# Side-chain swaps in a nanobody against a MobA-like NTP transferase domain

The target was a MobA-like NTP transferase domain-containing protein.

Target sequence: MDIIPILLLAAGQSRRMGGADKLMQEIDGMPLLRRTALRAIPVAPVIAALPPAPHPRHGALVGLTLDIVEVPDAAEGMNASLRRAVAALPPEAPAAMILLADLPDLTESDLNTVRRAVDFSQKNLIWRGATEDGQPGHPVVFHRCLFPQLLALRGDQGAQPLVRDHADRVALVPLPGQHARTDLDTPEAWADWRARQQ

Starting nanobody sequence: EVQLVESGGGLVQPGGSLTLSCAASGSTLRGFDVAWYRQAPGKKRELVAGIFYEAPDFYMDSVKGRFTISRDNAKNSVYLQMNSLRAEDTAVYYCTALDVAAGLRLGNLYWGQGTLVTVSS

Folding the sequences together gives this model.
């Protein structure tokens, strides 16, 4: 099976958290960022895009076997983080999996399900996790032929324009429930999520 | 500095054939990812075909079976053989080369100036 590195994007600001860093909020004593990284590491090599040190997020990843890329220009938007993460890929990577750090319901099994769905003999160039009822979500895998277009992205829309431009080449990969779309962007989202865990 | 020069474009009738050439200077293309893009008037640039370092060749669905990408390292060139051409293939075709060994950065991505292909009856 081909090795598809995971680009863990964690350099963005937590603009909707009232000054709190959403990725440093804890689940069972563990920062969300660390929890996500621990689920990704068994699946594939991980490259984490972080704000420049010093920054609390670096402490969340201490002792983990992964690579870190600092993103000093993260304030330009999500695509600065994406470009720097892509630039850190090994030269032979046939694809890359984009993983956002604020999706608490994505499991190691979910990431493997999307990774195993990647098939270079088919027409698809993009493989993305979907909800059980078919709504597109995360993670998202990009074929290496799209790396130059990822490197050219600017602004804060992430890779959404690229996915839209290749809509006929997207494979949706169903994951359980709402795992592919549950994110923790606001204090209300955190409170709702914590209530459901009990 | 790596420079790419495309050639082989022109006017052709539907069903005809053309061979596009992308010749490089300033570095060998051995080990580069090389791709052809095209841009029709009023449309976004789209990836047509690619020949990659240690990965399978890529073809967009509408050209698969009609177009063939190939590499000749001795001539430091990549070719796009285009057969069974259709009016929808009318576009400016651009060669790109990414020096993957030097790193996945825009500074290591090179573009040619383009060659016009017109398919018209």
């Amino acid at each position: 099976m081909d090795i598809i590195p995971i680009l863990l994007l964690a350099a963005g600001q937590s603009r909707r958290m009232g000054g709190a860093d959403k990725l440093m909020q804890e689940i069972d004593g563990m920062p969300l960022l660390r929890r996500t990284a621990l689920r990704a590491i068994p699946v594939a090599p991980v490259i984490a895009a972080l704000p420049p040190a010093p920054h609390p997020r670096h402490g969340a990843l201490v002792g983990l076997t992964l690579d870190i890329v600092e993103v000093p220009d993260a304030a330009e938007g999500m695509n600065a983080s994406l470009r720097r993460a892509v630039a850190a890929l090994p030269p032979e990577a046939p694809a890359a999996m984009i993983l956002l750090a604020d999706l608490p319901d994505l499991t190691e099994s979910d990431l493997n399900t999307v990774r195993r769905a990647v098939d270079f003999s088919q027409k698809n160039l993009i493989w993305r996790g979907a909800t059980e009822d078919g709504q597109p979500g995360h993670p998202v895998v990009f074929h290496r032929c799209l790396f130059p277009q990822l490197l050219a992205l600017r602004g804060d829309q992430g890779a959404q324009p690229l996915v839209r431009d290749h809509a006929d080449r997207v494979a949706l990969v169903p994951l359980p429930g709402q795992h592919a779309r549950t994110d923790l962007d606001t204090p209300e989202a955190w409170a709702d999520w914590r209530a459901r865990q009990q | 500095e790596v420079q790419l020069v495309e050639s082989g474009g022109g006017l052709v009738q539907p069903g005809g054939s053309l061979t596009l050439s992308c010749a490089a200077s300033g570095s060998t293309l051995r080990g580069f990812d090389v791709a052809w893009y095209r841009q029709a008037p009023g449309k976004k640039r789209e990836l047509v075909a690619g020949i990659f370092y240690e990965a399978p060749d890529f073809y967009m669905d509408s050209v698969k079976g009609r177009f063939t990408i190939s590499r000749d390292n001795a001539k430091n060139s990549v070719y796009l053989q285009m057969n069974s051409l259709r009016a929808e293939d009318t576009a400016v075709y651009y060669c790109t080369a990414l020096d993957v060994a030097a790193g996945l950065r825009l500074g290591n991505l090179y573009w040619g100036q383009g060659t016009l292909v017109t398919v018209s009856s």

All structures and binding outcomes described here were predicted by computation, and none was measured in an experiment.

## Ala101Arg

The first candidate placed arginine at the binder's Ala101 (numbered sequentially along the chain), a CDR3 residue with no consistent target contact. The swap was predicted to be severely damaging. No reliable bound arrangement emerged, so contacts could not explain the loss, though a long, charged side chain may have suited this part of the loop poorly.

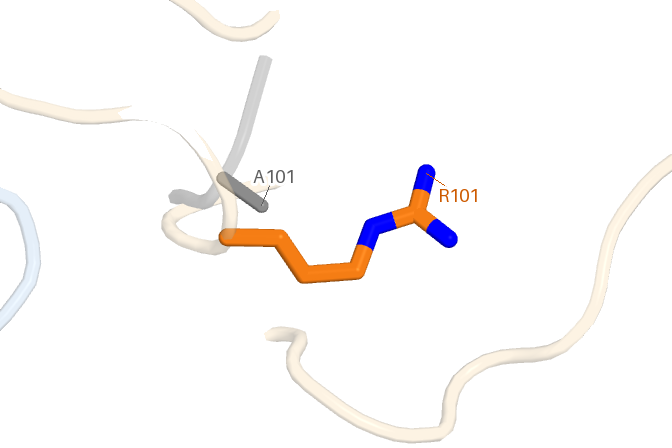
Ala101Arg is overlaid on the parent's pose, with the old side chain gray, the new one orange and no target residue (otherwise blue) near enough to draw. Each close-up shows one of several predicted models, with close polar atoms joined by dashes; some don't hold up in repeat predictions, and the text doesn't count them.

## Phe58Arg and Arg105Ser

Phe58 in CDR2 rested against the target's Leu125 and Cys145, while Arg105 in CDR3 grazed the target's Ala87 and Leu151. Changing them to arginine and serine, respectively, was predicted to weaken binding. The candidate could not be placed with confidence. Losing an aromatic ring from a nonpolar patch was a plausible cause, but neither swap was tried alone.

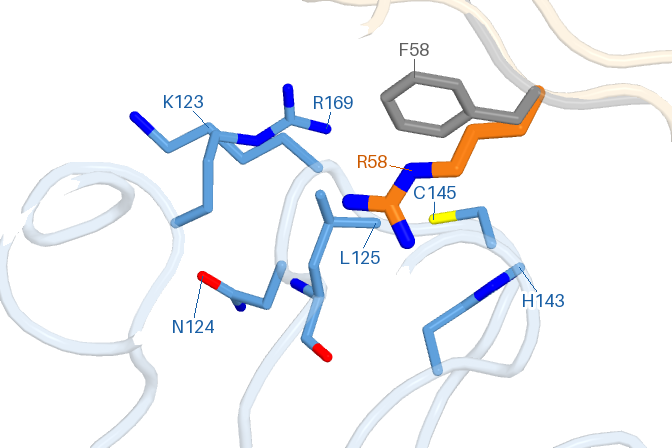
Phe58Arg is overlaid on the parent's pose near target residues including Lys123, Leu125, Cys145 and Arg169.

## Leu98Phe

Leu98 in CDR3, which only brushed the target's Pro148, became phenylalanine. The calculation strongly disfavored this candidate. Its binding geometry was uncertain, and the faint original contact did not account for so large a loss.

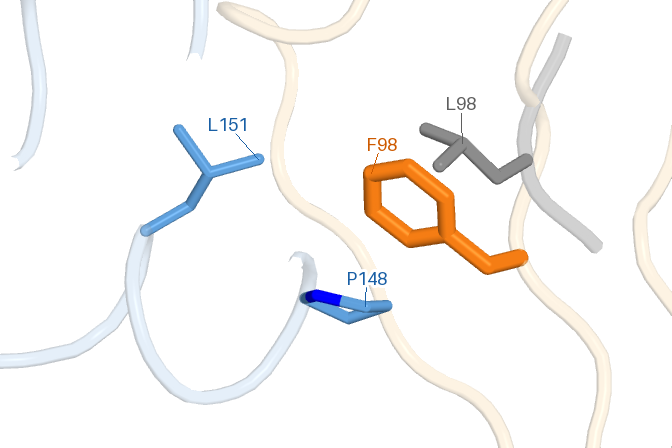
Leu98Phe is shown with the target's Pro148 and Leu151.

## Leu104His

Histidine replaced Leu104, a CDR3 residue nestled among the target's Val86, Ala87, Leu89 and Phe147. The candidate was expected to be a weaker binder than the parent sequence. No dependable complex was found, but a polar imidazole was probably a poorer match than leucine for these hydrophobic neighbors.

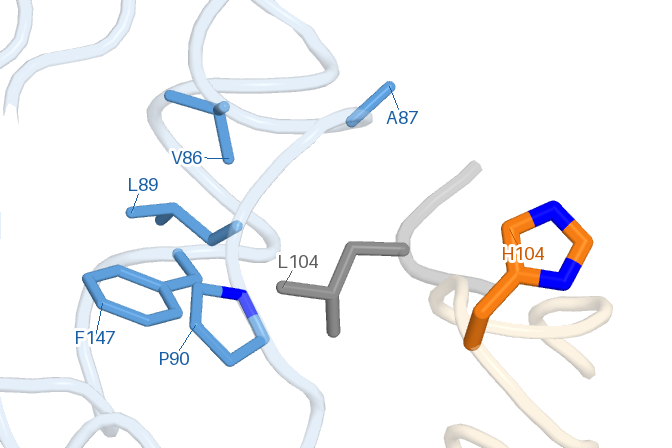
Leu104His is superimposed on the parent's pose beside the target's Val86, Ala87, Leu89, Pro90 and Phe147.

## Val100Pro

Val100 in CDR3 lay against the target's Pro91 and was swapped for proline. Binding was predicted to weaken greatly, and the nanobody's position became uncertain. Proline restricts the backbone and removes its amide hydrogen, either of which could have disturbed the loop's binding shape.

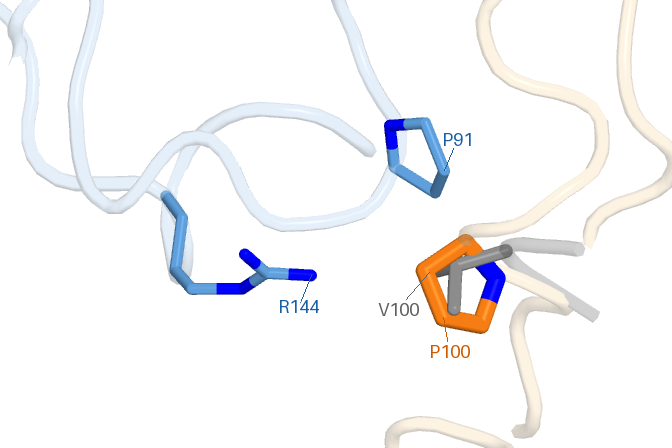
Val100Pro is overlaid on the parent's pose with the target's Pro91 and Arg144.

## Leu106Phe

This candidate put phenylalanine at Leu106, where CDR3 met Leu151 and Ala152 on a target helix. The swap was predicted to be tolerated, with no clear gain, and was not carried forward. The ring kept both contacts, and the binder's Leu98 gained one with the target's Leu151. The site apparently accepted a larger hydrophobic group without rewarding it.

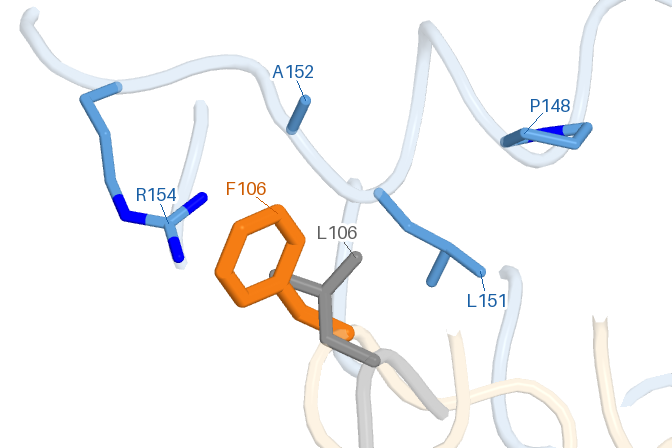
Leu106Phe is shown beside the target's Pro148, Leu151, Ala152 and Arg154.

## Val100Gln and Leu104Met

Two CDR3 residues changed together. Val100, next to the target's Pro91, became glutamine, and Leu104, among the target's Val86, Ala87, Leu89 and Phe147, became methionine. A much weaker binder was expected, and no convincing complex emerged. Added polarity at position 100 or a more flexible chain at 104 might have been responsible, but the effects could not be separated.

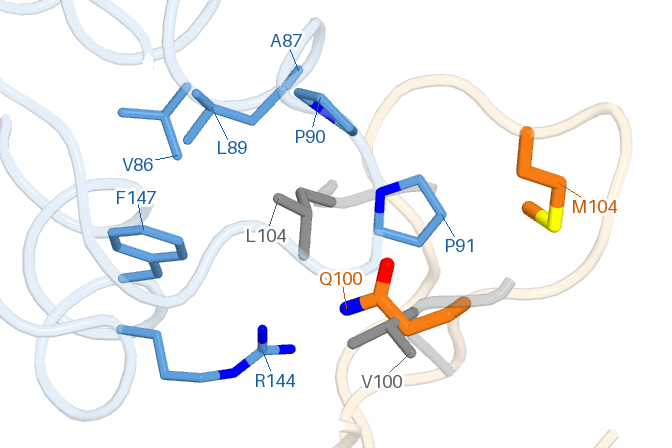
Val100Gln and Leu104Met are overlaid on the parent's pose near target residues including Val86, Leu89, Pro91, Arg144 and Phe147.

## Leu109Val

Leu109 in CDR3, which leaned on the target's Pro148, was shortened to valine. This was disfavored by the calculation. The new contacts could not be established, although valine, one carbon smaller, may have fallen short of the proline ring.

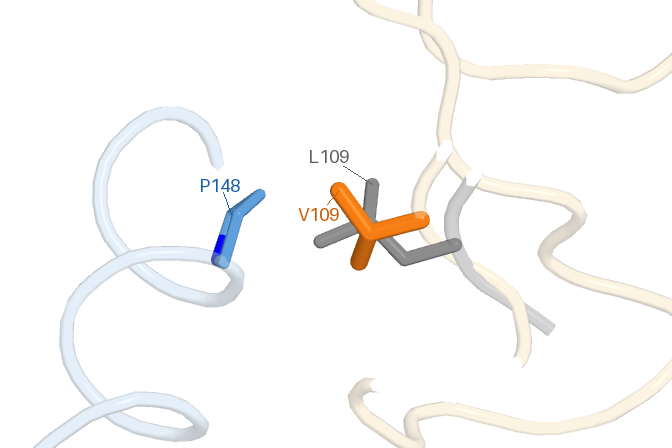
Leu109Val is shown with the target's Pro148.

## Val34Thr

Threonine replaced Val34, a CDR1 residue that made no lasting contact with the target. The swap was predicted to be highly damaging and left the binding mode unresolved. Interface contacts offered no explanation. Because the two side chains have similar shapes, the new hydroxyl may have upset the nanobody's own packing.

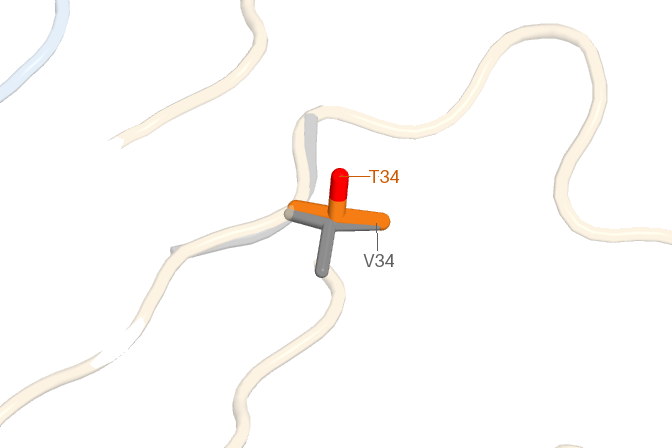
Val34Thr is overlaid on the parent's pose, with no target residue close enough to draw.

## Tyr53Ser and Leu106Glu

Tyr53 in CDR2, which lay against the target's Glu92, became serine, while Leu106 in CDR3, on the target's Leu151 and Ala152, became glutamate. The pair was predicted to weaken binding and gave no trustworthy placement. Either the lost aromatic surface or a carboxylate facing a nonpolar helix could have been costly.

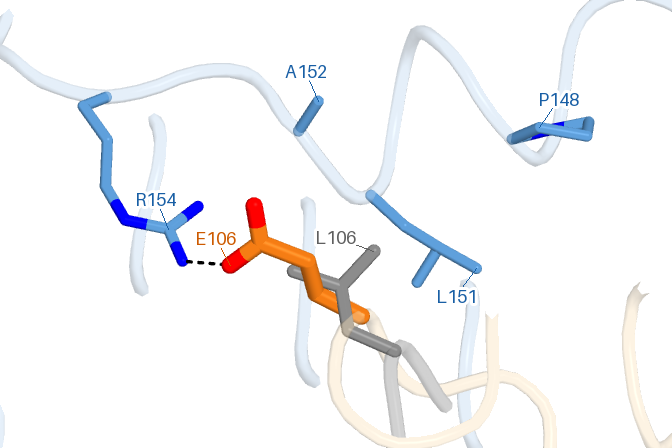
Leu106Glu is shown with the target's Pro148, Leu151, Ala152 and Arg154.

## Ala55Leu

Ala55 in CDR2, which just reached the target's Arg144, was enlarged to leucine. The calculation strongly favored this candidate, and it replaced the starting design as the parent sequence. Leu55 fitted against the target's Pro94, Phe120 and Arg144. The longer side chain probably covered a hydrophobic patch that alanine's methyl group had left exposed.

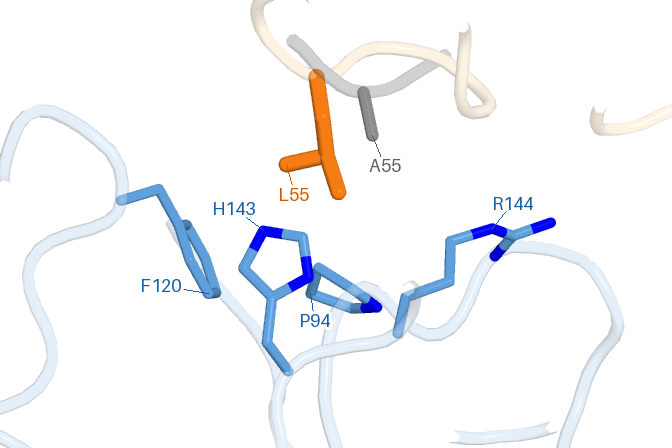
Ala55Leu is shown among the target's Pro94, Phe120, His143 and Arg144.

## Leu55Gln and Val100Trp

Glutamine replaced the binder's Leu55 at its contact with the target's Pro94, Phe120 and Arg144. Tryptophan replaced CDR3's Val100, which in this parent only skimmed the target's Pro91 and Arg144. Together they were predicted to weaken binding sharply, and no bound arrangement was credible. A polar amide may have undone the hydrophobic contact at position 55, or the bulky indole may have crowded CDR3.

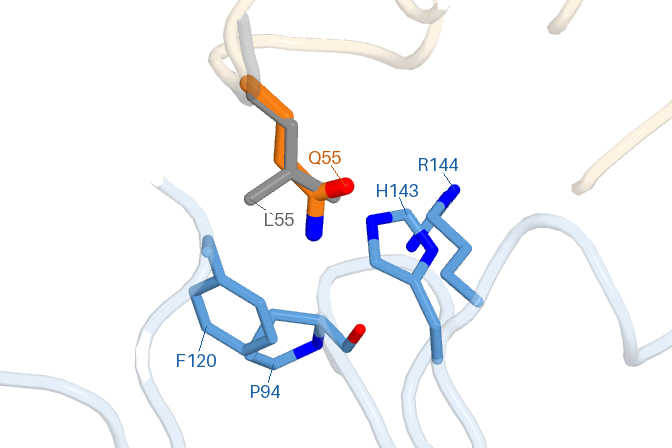
Leu55Gln is overlaid on the parent's pose with the target's Pro94, Phe120, His143 and Arg144.

## Glu54Arg

This swap reversed the charge of Glu54, a CDR2 residue without a persistent target contact. It was predicted to be advantageous and joined Leu55 in the parent sequence. Arg54 had no regular partner on the target either, so direct contacts did not explain the gain. Longer-range electrostatics or a change in the loop's preferred shape were possible causes.

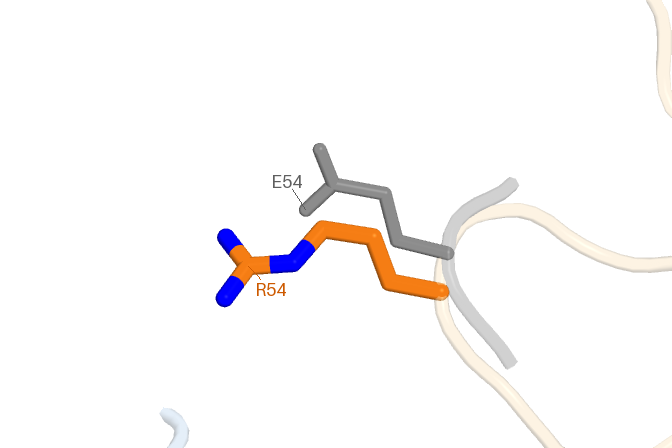
Glu54Arg is shown with no target residue near enough to draw.

## Val100Leu and Leu104Asp

In CDR3, leucine replaced Val100, which rested on the target's Pro91, and aspartate replaced Leu104, which now met the target's Leu89 and Phe147. This candidate was expected to be a far weaker binder.

Leu100 contacted the target's Pro91 and Arg144, but Asp104 only grazed its Leu89 and Pro91. The binder's Asp33 and Phe52 lost their packing against target Arg144, as did its Leu106 against target Leu151. Meanwhile, binder Phe52 gained a contact with target His143, and binder Tyr53 a backbone hydrogen bond to target Arg144. A charge at the hydrophobic site around position 104 was the likelier culprit, consistent with the histidine result, though the swap at 100 could have contributed.

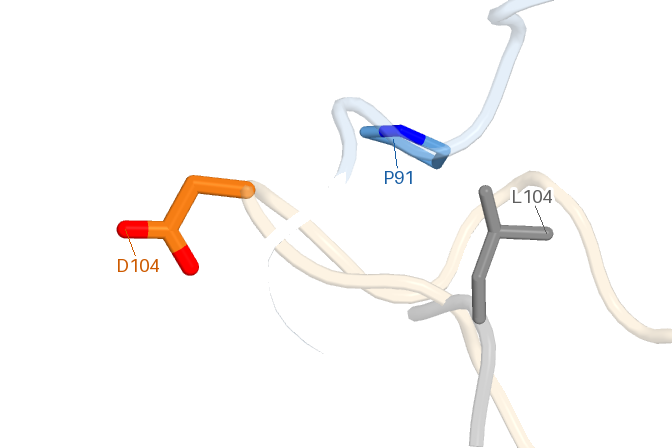
Leu104Asp is shown near the target's Pro91, with the parent nanobody overlaid on the candidate's pose.

## Leu106Pro

Proline was tried at CDR3's Leu106, which still covered the target's Leu151 and Ala152. The swap was predicted to be damaging. Pro106 kept Leu151 but lost Ala152, and the binder's Pro56 came away from the target's Phe120. Proline's shorter reach and constrained backbone probably made for a poorer fit than either leucine or phenylalanine.

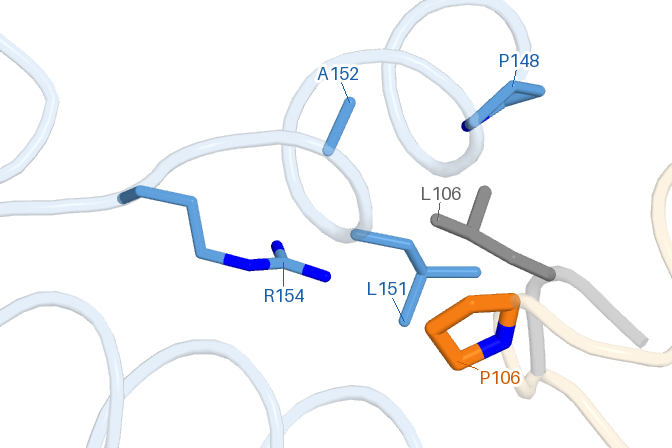
Leu106Pro is shown beside the target's Pro148, Leu151, Ala152 and Arg154.

## Phe52Tyr and Leu55Val

Both swaps fell in CDR2. Phe52, against the target's Arg144 and Cys145, became tyrosine, and Leu55, against the target's Pro94, Phe120 and Arg144, became valine. Predicted binding was essentially unchanged, and the parent sequence was retained. Tyr52 kept the same partners, while Val55 held Pro94 and Phe120 and traded Arg144 for the target's His143. Preserving an aromatic ring and a branched hydrophobic group appeared sufficient, although opposing effects could have cancelled.

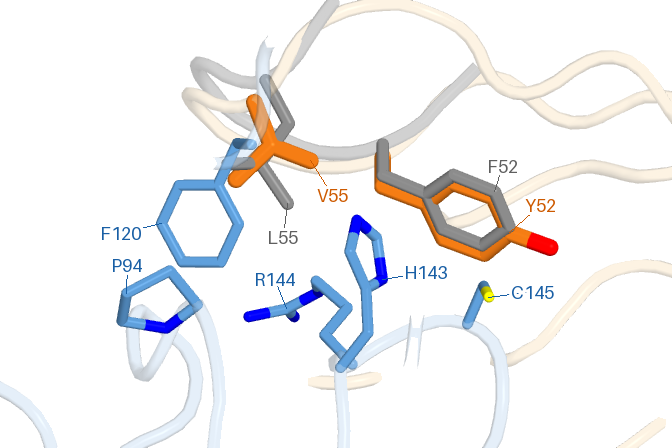
Phe52Tyr and Leu55Val are shown with the target's Pro94, Phe120, His143, Arg144 and Cys145.

## Leu98Phe and Leu104Phe

Two CDR3 leucines became phenylalanine: Leu98, in glancing contact with the target's Pro148, and Leu104, seated on the target's Leu89 and Phe147. The pair was predicted to strengthen binding, and both swaps were kept.

Phe98 settled against Pro148, while Phe104 spread across the target's Val86, Leu89, Pro91, Glu92, Ala93 and Phe147. In CDR2, Phe52 gained target His143, Pro56 gained target Ser121, and Tyr53 formed a backbone hydrogen bond to target Arg144. The binder's Asp33 and Phe52 lost packing against that arginine, though Asp33 retained its salt bridge.

Broader coverage by Phe104 was a plausible source of the gain, but neither swap could be credited alone. Leu98Phe had been strongly disfavored in the starting design, so its effect may have depended on Phe104 or on the intervening CDR2 changes.

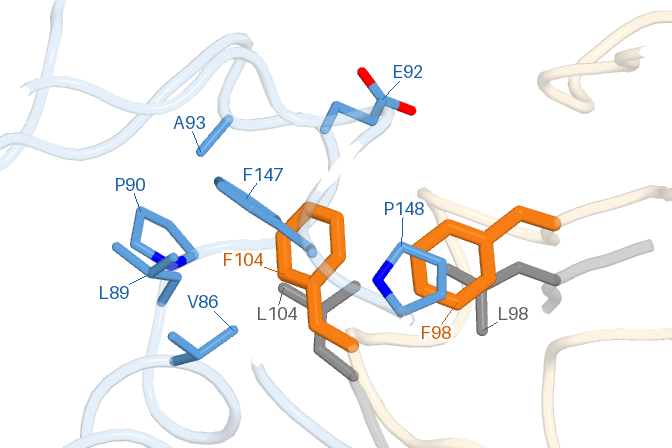
Leu98Phe and Leu104Phe are shown with target residues including Val86, Leu89, Glu92, Ala93, Phe147 and Pro148.

## Glu54Arg, Ala55Leu, Leu98Phe and Leu104Phe together

The best design carried these four swaps. It was expected to be a much stronger binder than the starting nanobody, and its interface was modelled with confidence.

Final sequence: EVQLVESGGGLVQPGGSLTLSCAASGSTLRGFDVAWYRQAPGKKRELVAGIFYRLPDFYMDSVKGRFTISRDNAKNSVYLQMNSLRAEDTAVYYCTAFDVAAGFRLGNLYWGQGTLVTVSS

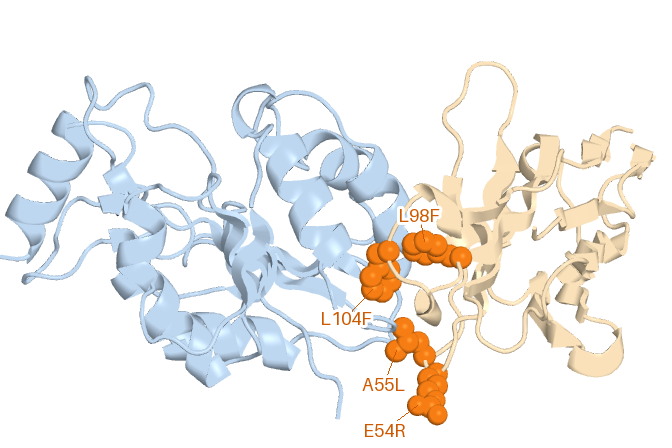
The whole final complex is shown with the target pale blue, the binder pale orange and the side chains that differ from the start as orange spheres.

## What the predictions favored against this target

The predictions favored hydrophobic coverage of several target patches. In CDR2, position 55 suited a branched nonpolar residue against the target's Pro94 and Phe120: leucine gave the largest predicted single-swap gain, and valine was tolerated alongside Tyr52. In CDR3, position 104 suited leucine or, together with Phe98, phenylalanine against the target's Leu89 and Phe147. The target helix bearing Pro148, Leu151 and Ala152 was covered by the binder's Phe98, Leu106 and Leu109, with phenylalanine also tolerated at 106.

Aromatic residues at binder positions 52, 53 and 58 extended the packing, and arginine was preferred to glutamate at 54 without a steady contact. In the final model, salt bridges joined binder Asp33 to target Arg144, binder Lys44 to target Asp165, and binder Asp61 to target Lys123 and Arg169, although no swap tested them. The binder's Val100 shared a backbone hydrogen bond with the target's Glu92, and every candidate that replaced it was strongly disfavored, though only proline was tried alone.

The calculations also argued against histidine at binder position 104, proline at 106, valine at 109, arginine at 101, threonine at 34, and Leu98Phe by itself in the starting design. Less directly, the paired swaps cautioned against polar or charged side chains at 55, 58, 104 and 106, where the predictions favored keeping the binder's surface nonpolar.